# Designing a minibinder against TusB

The target is sulfurtransferase complex subunit TusB from Denitrificimonas caeni, and the binder is an 84-residue minibinder.

Target sequence: MTTLHILNAAAAQSTQLQSCLRFLSAEDAILLCGEAVQALRAQSLAAQQLLACEQTYALYALEEDVLARGIDATAMPVTLVDYPAFVALTLTYTRVNSWT

Starting binder: SNNISVETLRIILNILRRQVLKKVPEEVSKEVSELFKRLAKKVKKVEDKKEFLKMIIDFLEDLVKEYPQLKEQEEEVKEIEKNN

Here is the predicted structure of the unmutated complex.
Amino acid sequence: MTTLHILNAAAAQSTQLQSCLRFLSAEDAILLCGEAVQALRAQSLAAQQLLACEQTYALYALEEDVLARGIDATAMPVTLVDYPAFVALTLTYTRVNSWT
Amino acid sequence: SNNISVETLRIILNILRRQVLKKVPEEVSKEVSELFKRLAKKVKKVEDKKEFLKMIIDFLEDLVKEYPQLKEQEEEVKEIEKNN
Repeated sequence: MTTLHILNAAAAQSTQLQSCLRFLSAEDAILLCGEAVQALRAQSLAAQQLLACEQTYALYALEEDVLARGIDATAMPVTLVDYPAFVALTLTYTRVNSWT
Repeated sequence: SNNISVETLRIILNILRRQVLKKVPEEVSKEVSELFKRLAKKVKKVEDKKEFLKMIIDFLEDLVKEYPQLKEQEEEVKEIEKNN
């Protein structure tokens, strides 16, 4: 059973992200959208948390939200996805969990 | 096959709404947003991913009749259905 964890609010705060990272299972993924994409800013606490917990999870972010905020995510192990790819991800994973 | 939560469906619809609102004239934004609210109510009853995709496709097909510039969005969602 694999879970896609969606973060879509100003949950760039470390406590919500820390909770999500604690509940990751092997082969899970995290998808950042909305204000949660701020976690991709280099030097942020959230970016450090994502990098420190790099065991066997995939990191995705909605491209339009990253671009709209002018975030340079090239140093992060993130795969940017457009809307069709995002919907396809929700169909791929057995369970989808939203962190609001 | 697998169910999809109402919360996930609403996130998917909100992202689609943003994309649609960028392509339609500003003066119809409230009308279009209201159509998305009505669709969001209908998805409360959805338990199947295929049914959800068909509801989105049907909704976009109706929108394209009034706003042909949305044809790309319709085609993108149809491609997802074809591949799943």

The site on the target includes a largely hydrophobic helical stretch from Tyr83 to Thr92, the acidic pair Glu64 and Asp65, and strand residues such as Leu62 and Val96. The binder meets it mainly through helices 1 and 4. All structures and binding effects here are computed and have yet to be confirmed by experiment.

## 1. Position 49

Against the starting design, the variant with arginine in place of Lys49 ties on predicted affinity. This helix 3 lysine hydrogen-bonds to the backbone of target Thr90 and Tyr93 and touches Leu91. Arginine keeps those contacts and also reaches the backbone of Thr94, with no clear benefit. The start remains the working design.

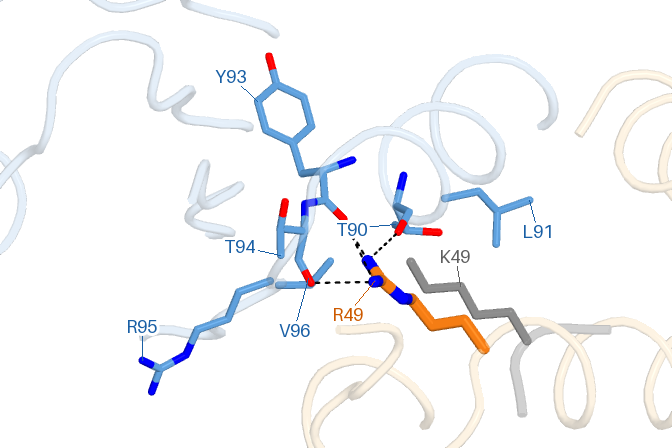
Arginine in place of binder Lys49 near target Thr90, Tyr93 and Thr94, with the old side chain gray, the new one orange and the target blue. These views use one predicted model apiece and draw its polar contacts as dashes; a bond that most other predictions lack is treated as absent in the text.

## 2. Position 15

With phenylalanine in place of Ile15, the complex shows impaired binding in the model. Both side chains pack from helix 1 against target Leu62, Tyr83 and Phe86, but neighboring contacts shift. Binder Ile11 trades target Asn8 for Ile6, and binder Ile12 trades Phe86 for Val87. The larger ring may displace the helix, and isoleucine stays.

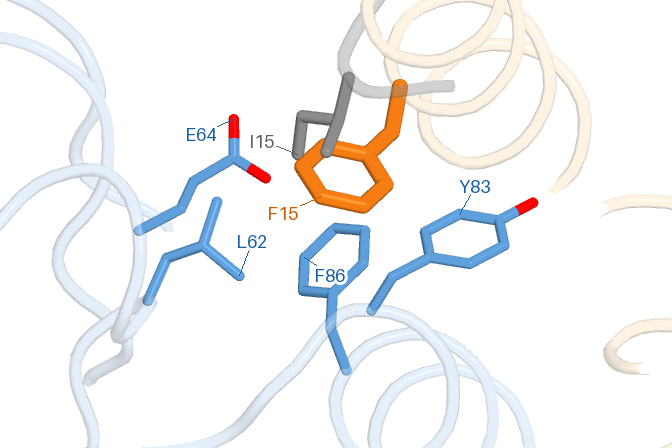
Phenylalanine in place of binder Ile15, with target Leu62, Tyr83 and Phe86.

## 3. Position 12

Methionine in place of Ile12, in helix 1, leaves predicted binding about as it is. Isoleucine packs against target Tyr83 and Phe86, and its backbone hydrogen-bonds to Tyr83. Methionine loses Tyr83 but keeps Phe86 and reaches Thr90, while binder Glu79 picks up target Leu91. The new packing may offset the loss, but the change is not kept.

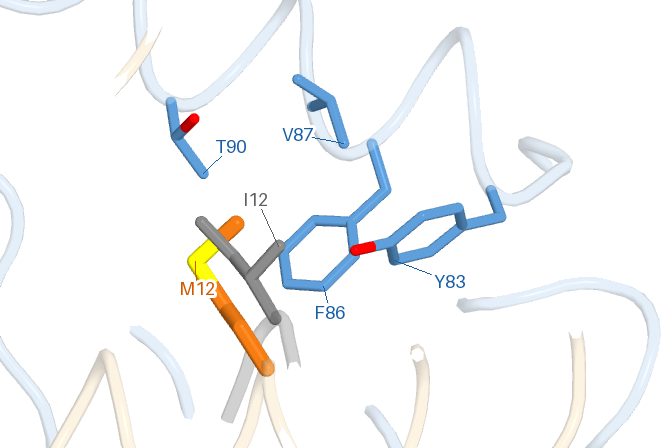
Methionine in place of binder Ile12, with target Tyr83, Phe86 and Thr90.

## 4. Position 5

Lysine in place of Ser5 makes no real difference to computed binding. This loop serine only grazes target Val96. Lysine brings a positive charge near target Arg95, but a flexible side chain at the edge of the site can probably escape much of the repulsion. Serine stays.

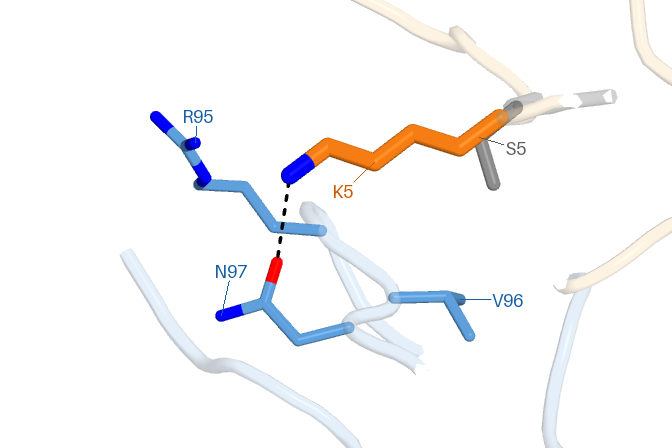
Lysine in place of binder Ser5, with target Arg95 and Val96.

## 5. Position 8

For the variant with leucine in place of Thr8, predicted affinity falls. Threonine, in helix 1, rests on target Val96, and leucine touches both Val96 and Thr90. The added contact does not explain the drop, though this spot beside the target's strand may suit a small, polar side chain. Threonine is retained.

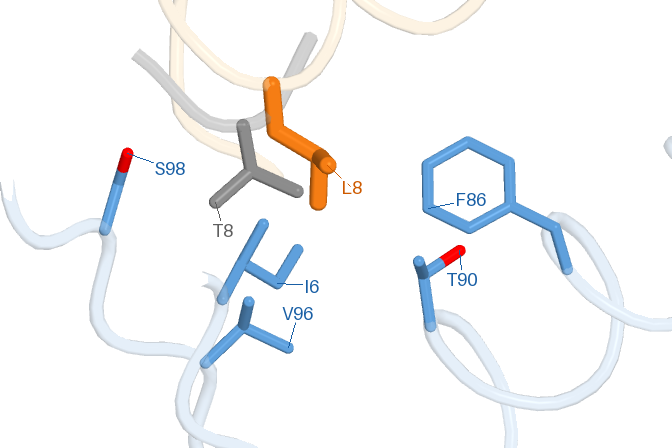
Leucine in place of binder Thr8, with target Thr90, Val96 and Ser98.

## 6. Positions 15, 53 and 76

Should the binder take glutamate in place of Ile15, valine in place of Leu53 and aspartate in place of Glu76, the target is expected to be held more weakly. Originally, Ile15 fills a hydrophobic patch, Leu53 brushes target Val87 and Leu91, and Glu76 rests on target Pro84. The variant cannot be placed reliably, so its contacts are unknown. Burying a charge at position 15 is a plausible cost, but the three effects cannot be separated. None is kept.

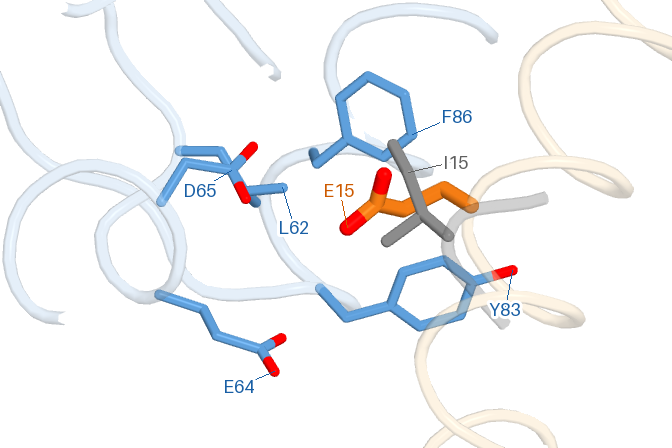
Glutamate in place of binder Ile15, with target Leu62, Glu64, Tyr83 and Phe86.

## 7. Position 18

Against the working design, the variant with histidine in place of Arg18 loses on predicted affinity. Arginine forms salt bridges from helix 1 to target Glu64 and Asp65, whereas the variant's binding mode is uncertain. Histidine is shorter and mostly neutral, so it probably complements this acidic patch poorly. Arginine stays.

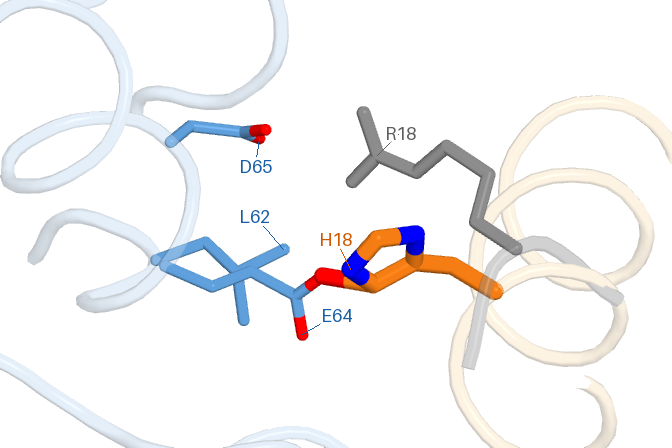
Histidine in place of binder Arg18, with target Glu64 and Asp65.

## 8. Positions 4, 53 and 77

With lysine in place of Ile4, phenylalanine in place of Leu53 and isoleucine in place of Val77, the complex shows essentially unchanged binding in the model. The old residues have little or no target contact. Now Lys4 lies against target Val96, Phe53 against Val87 and Leu91, and Ile77 against Tyr83. More contact brings no net predicted gain, and the set is left behind.

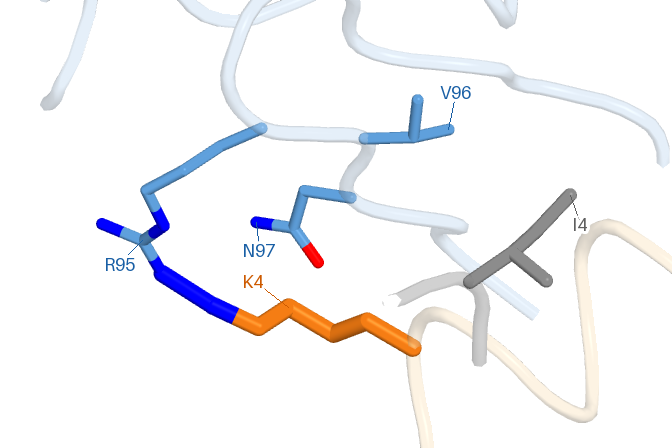
Lysine in place of binder Ile4 near target Arg95 and Val96, with the old binder overlaid on the new pose.

## 9. Position 15

Alanine in place of Ile15, in helix 1, weakens predicted binding. No dependable pose emerges, but a methyl group is unlikely to fill the space among target Leu62, Tyr83 and Phe86. Since phenylalanine also fares worse, this patch seems to prefer a medium-sized hydrophobic residue. Isoleucine remains.

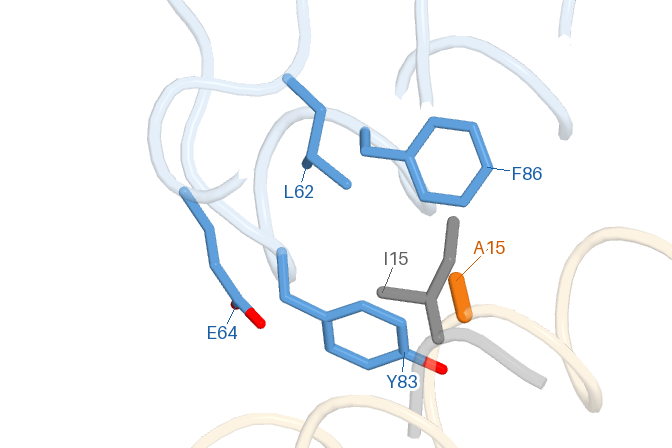
Alanine in place of binder Ile15, with target Leu62, Tyr83 and Phe86.

## 10. Positions 11, 18 and 80

Asparagine in place of Ile11, glutamine in place of Arg18 and methionine in place of Ile80 make a far worse predicted binder. Beforehand, Ile11 packs on target Asn8, Arg18 pairs with the acidic patch, and Ile80 covers target Pro84 and Val87. The new arrangement is uncertain. Losing the charge at position 18 may contribute, as with histidine, but no single change can be blamed. All are dropped.

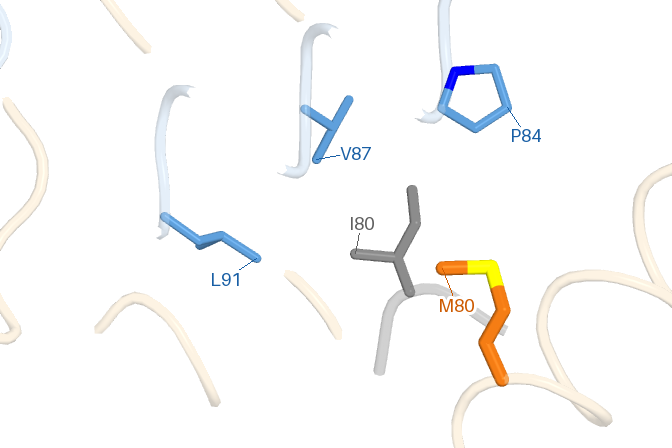
Methionine in place of binder Ile80 near target Pro84 and Val87, with the variant overlaid on the earlier design's pose.

## 11. Position 80

For the variant with valine in place of Ile80, predicted affinity rises. Although smaller, valine keeps the contacts with target Pro84 and Val87 and adds Ala88. Elsewhere, binder Glu7 gains target Ser98 and Thr100. Removing one carbon may let helix 4 settle closer to the target's helix. This variant becomes the working design.

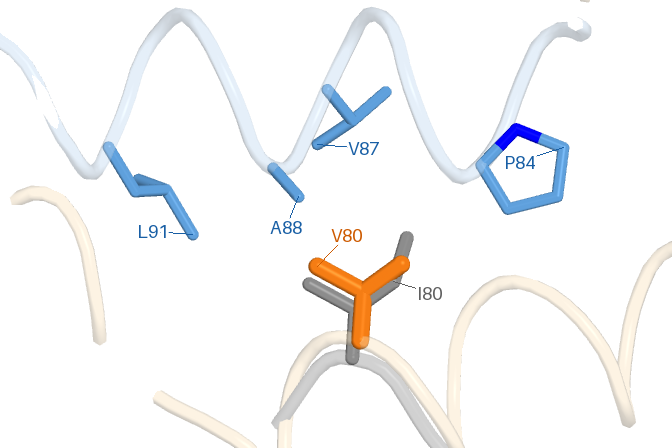
Valine in place of binder Ile80, with target Pro84, Val87 and Ala88.

## 12. Position 53

Should methionine be adopted in place of Leu53, the target is expected to be held far more weakly. This helix 3 leucine only skims target Val87 and Leu91, and the variant has no reliable pose. Such light contact does not account for so large a loss. Leucine stays.

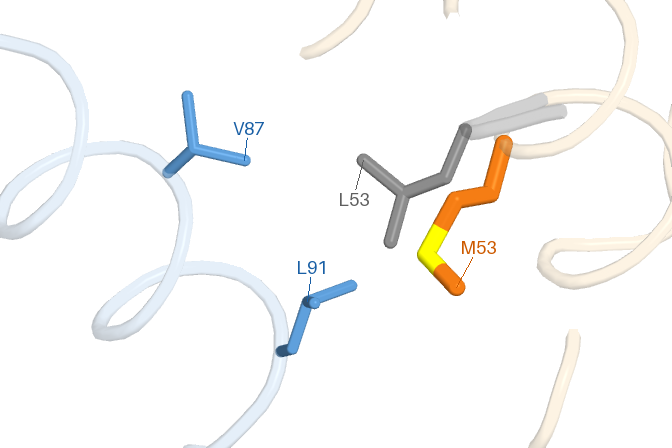
Methionine in place of binder Leu53 near target Val87 and Leu91, with the variant overlaid on the earlier design's pose.

## 13. Position 53

Against the working design, the variant with alanine in place of Leu53 loses heavily on predicted affinity. Again its placement is uncertain, and leucine has little target contact to lose. Leu53 may instead brace the binder's own helices. Size alone is not the explanation, since methionine fares badly while phenylalanine is tolerated alongside other changes. Leucine is kept.

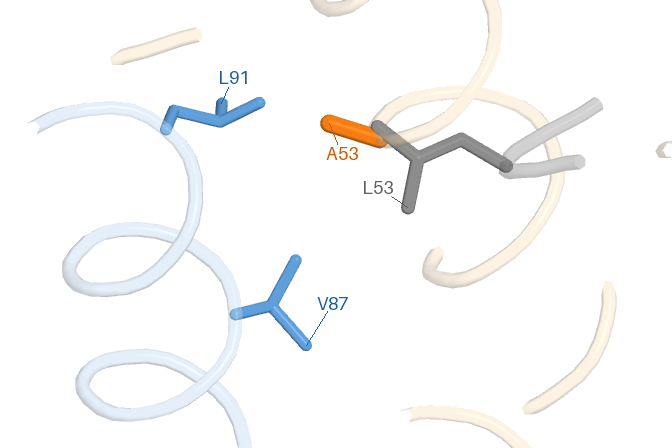
Alanine in place of binder Leu53, with target Val87 and Leu91.

## 14. Position 77

With methionine in place of Val77, the complex shows improved binding in the model. Valine scarcely reaches target Tyr83 from helix 4, while methionine lies across Tyr83, Pro84 and Val87. Binder Ile12 loses a contact with target Thr90. The long, flexible side chain probably covers hydrophobic surface beyond the reach of valine or the earlier isoleucine. Met77 joins the working design.

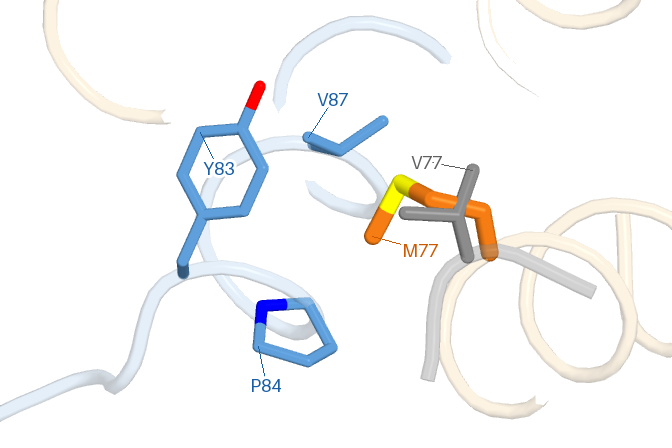
Methionine in place of binder Val77, with target Tyr83, Pro84 and Val87.

## 15. Positions 19, 49 and 73

Arginine in place of Gln19, arginine in place of Lys49 and leucine in place of Gln73 together strengthen predicted binding. In helix 1, Arg19 turns a hydrogen bond with target Glu64 into a salt bridge and still packs on Tyr83. Arg49 adds a backbone hydrogen bond to target Thr94 but gives up packing on Thr90 and Leu91. Neither residue at position 73 makes steady target contact.

The salt bridge is a plausible contributor, given that Arg49 alone ties in the starting design, but its effect is not isolated. All three changes carry forward.

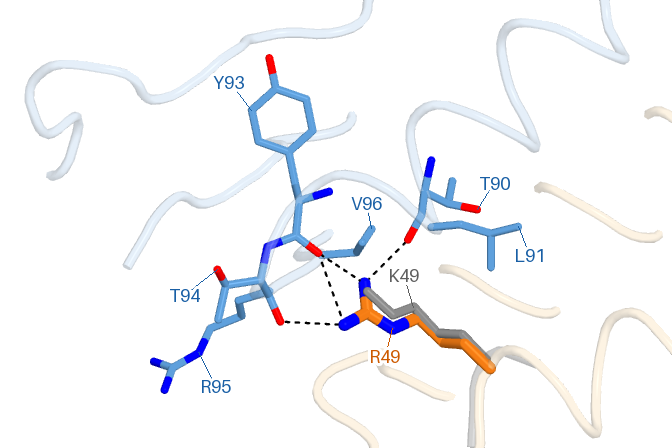
Arginine in place of binder Lys49, with target Thr90, Tyr93 and Thr94.

## 16. Positions 8, 11 and 18

Isoleucine in place of Thr8, methionine in place of Ile11 and tyrosine in place of Arg18 give a much worse predicted binder. In the working design, Thr8 touches target Val96 and hydrogen-bonds to the side chain and backbone of Ser98. Ile8 packs along Val96 to Ser98 without those bonds. Met11 adds target Ile6 to its Asn8 contact, Tyr18 loses both salt bridges, and binder Val80 leaves target Val87. The lost polar interactions may outweigh the added packing, though the effects are entangled. The set is discarded.

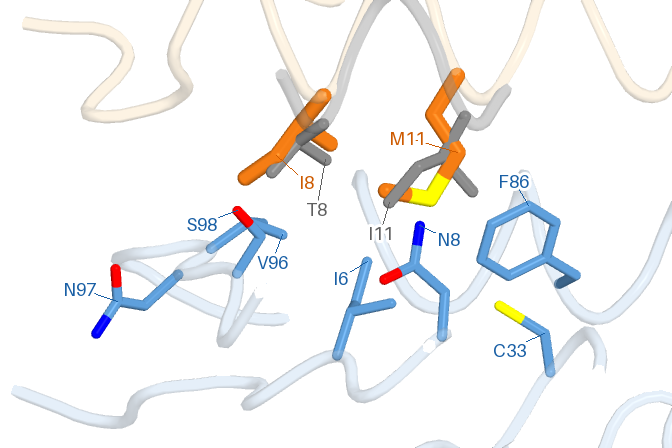
Isoleucine in place of binder Thr8 and methionine in place of binder Ile11, with target Ile6, Asn8, Val96 and Ser98.

## 17. Positions 18, 19 and 49

For the variant with lysine in place of Arg18, leucine in place of Arg19 and lysine in place of Arg49, predicted affinity stays about level. Lys18 makes no steady contact, Leu19 keeps only target Tyr83, and Lys49 trades the bond to target Thr94 for packing on Thr90. Packing also shifts elsewhere, with gains such as binder Ile12 on target Ile6 and losses such as binder Ile15 on target Leu62.

The salt bridges therefore appear dispensable in this combination, perhaps because lysine keeps a positive charge near the acidic patch. The working design retains its arginines.

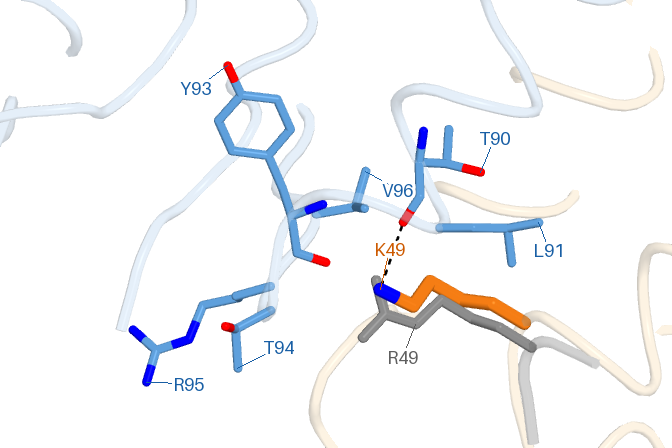
Lysine in place of binder Arg49, with target Thr90, Tyr93 and Thr94.

## 18. Position 12

Should glutamine be adopted in place of Ile12, the target is expected to be held more weakly. Glutamine keeps the backbone hydrogen bond to target Tyr83 and the contact with Phe86, but no longer packs on Tyr83. Binder Asn3 also loses its backbone hydrogen bond with target Val96. Methionine loses Tyr83 packing and still ties, so the likelier problem is a polar amide on a hydrophobic surface. Isoleucine stays.

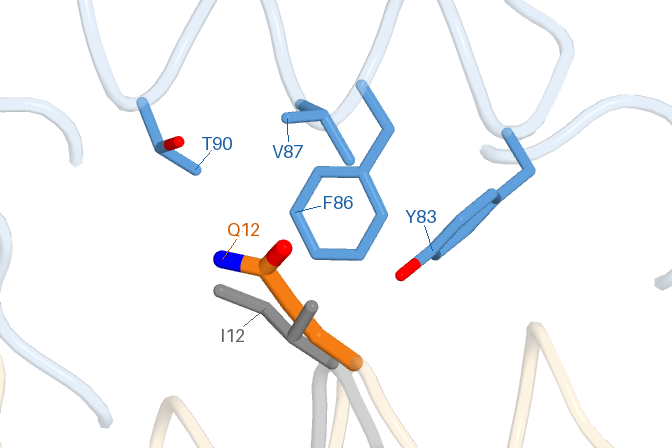
Glutamine in place of binder Ile12, with target Tyr83 and Phe86.

## The final design

The best design is variant 15, which differs from the start by Arg19, Arg49, Leu73, Met77 and Val80. It is predicted to bind far better than the start, with a confidently modelled interface.

Final binder: SNNISVETLRIILNILRRRVLKKVPEEVSKEVSELFKRLAKKVKKVEDRKEFLKMIIDFLEDLVKEYPQLKELEEEMKEVEKNN

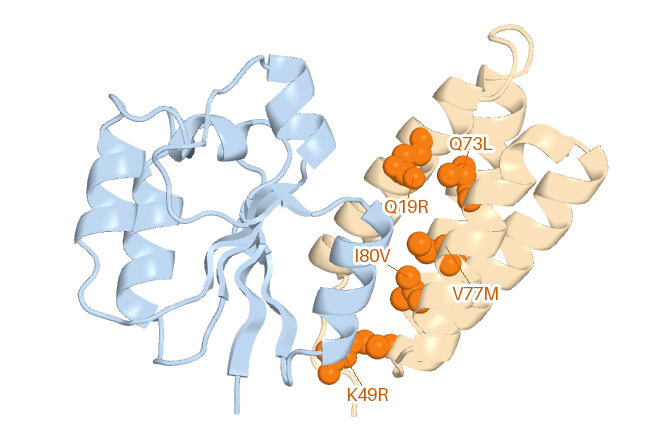
The whole final complex, with the target pale blue, the binder pale orange and side chains that differ from the start as orange spheres.

## What this target wants

The predictions favor well-fitted hydrophobic packing around target Tyr83, Pro84, Phe86 and Val87. On binder helix 1, that means isoleucine at position 15 and isoleucine or methionine at 12, with Leu16 alongside. On helix 4, it means a long methionine at 77 and a compact valine at 80.

Around this core, they favor a positive residue at binder position 18 facing target Glu64 and Asp65, and a small hydrogen-bonding threonine at 8 beside target Ser98. Either lysine or arginine at 49 suits the exposed backbone of target Thr90 and Tyr93. Arg19 belongs to an improved combination, but its own value is uncertain.

The predictions disfavor a much smaller or larger residue at binder position 15, a polar one at 12, a bulky hydrophobic one at 8 and loss of the charge at 18. Leu53 is best left alone, however little of the target it touches.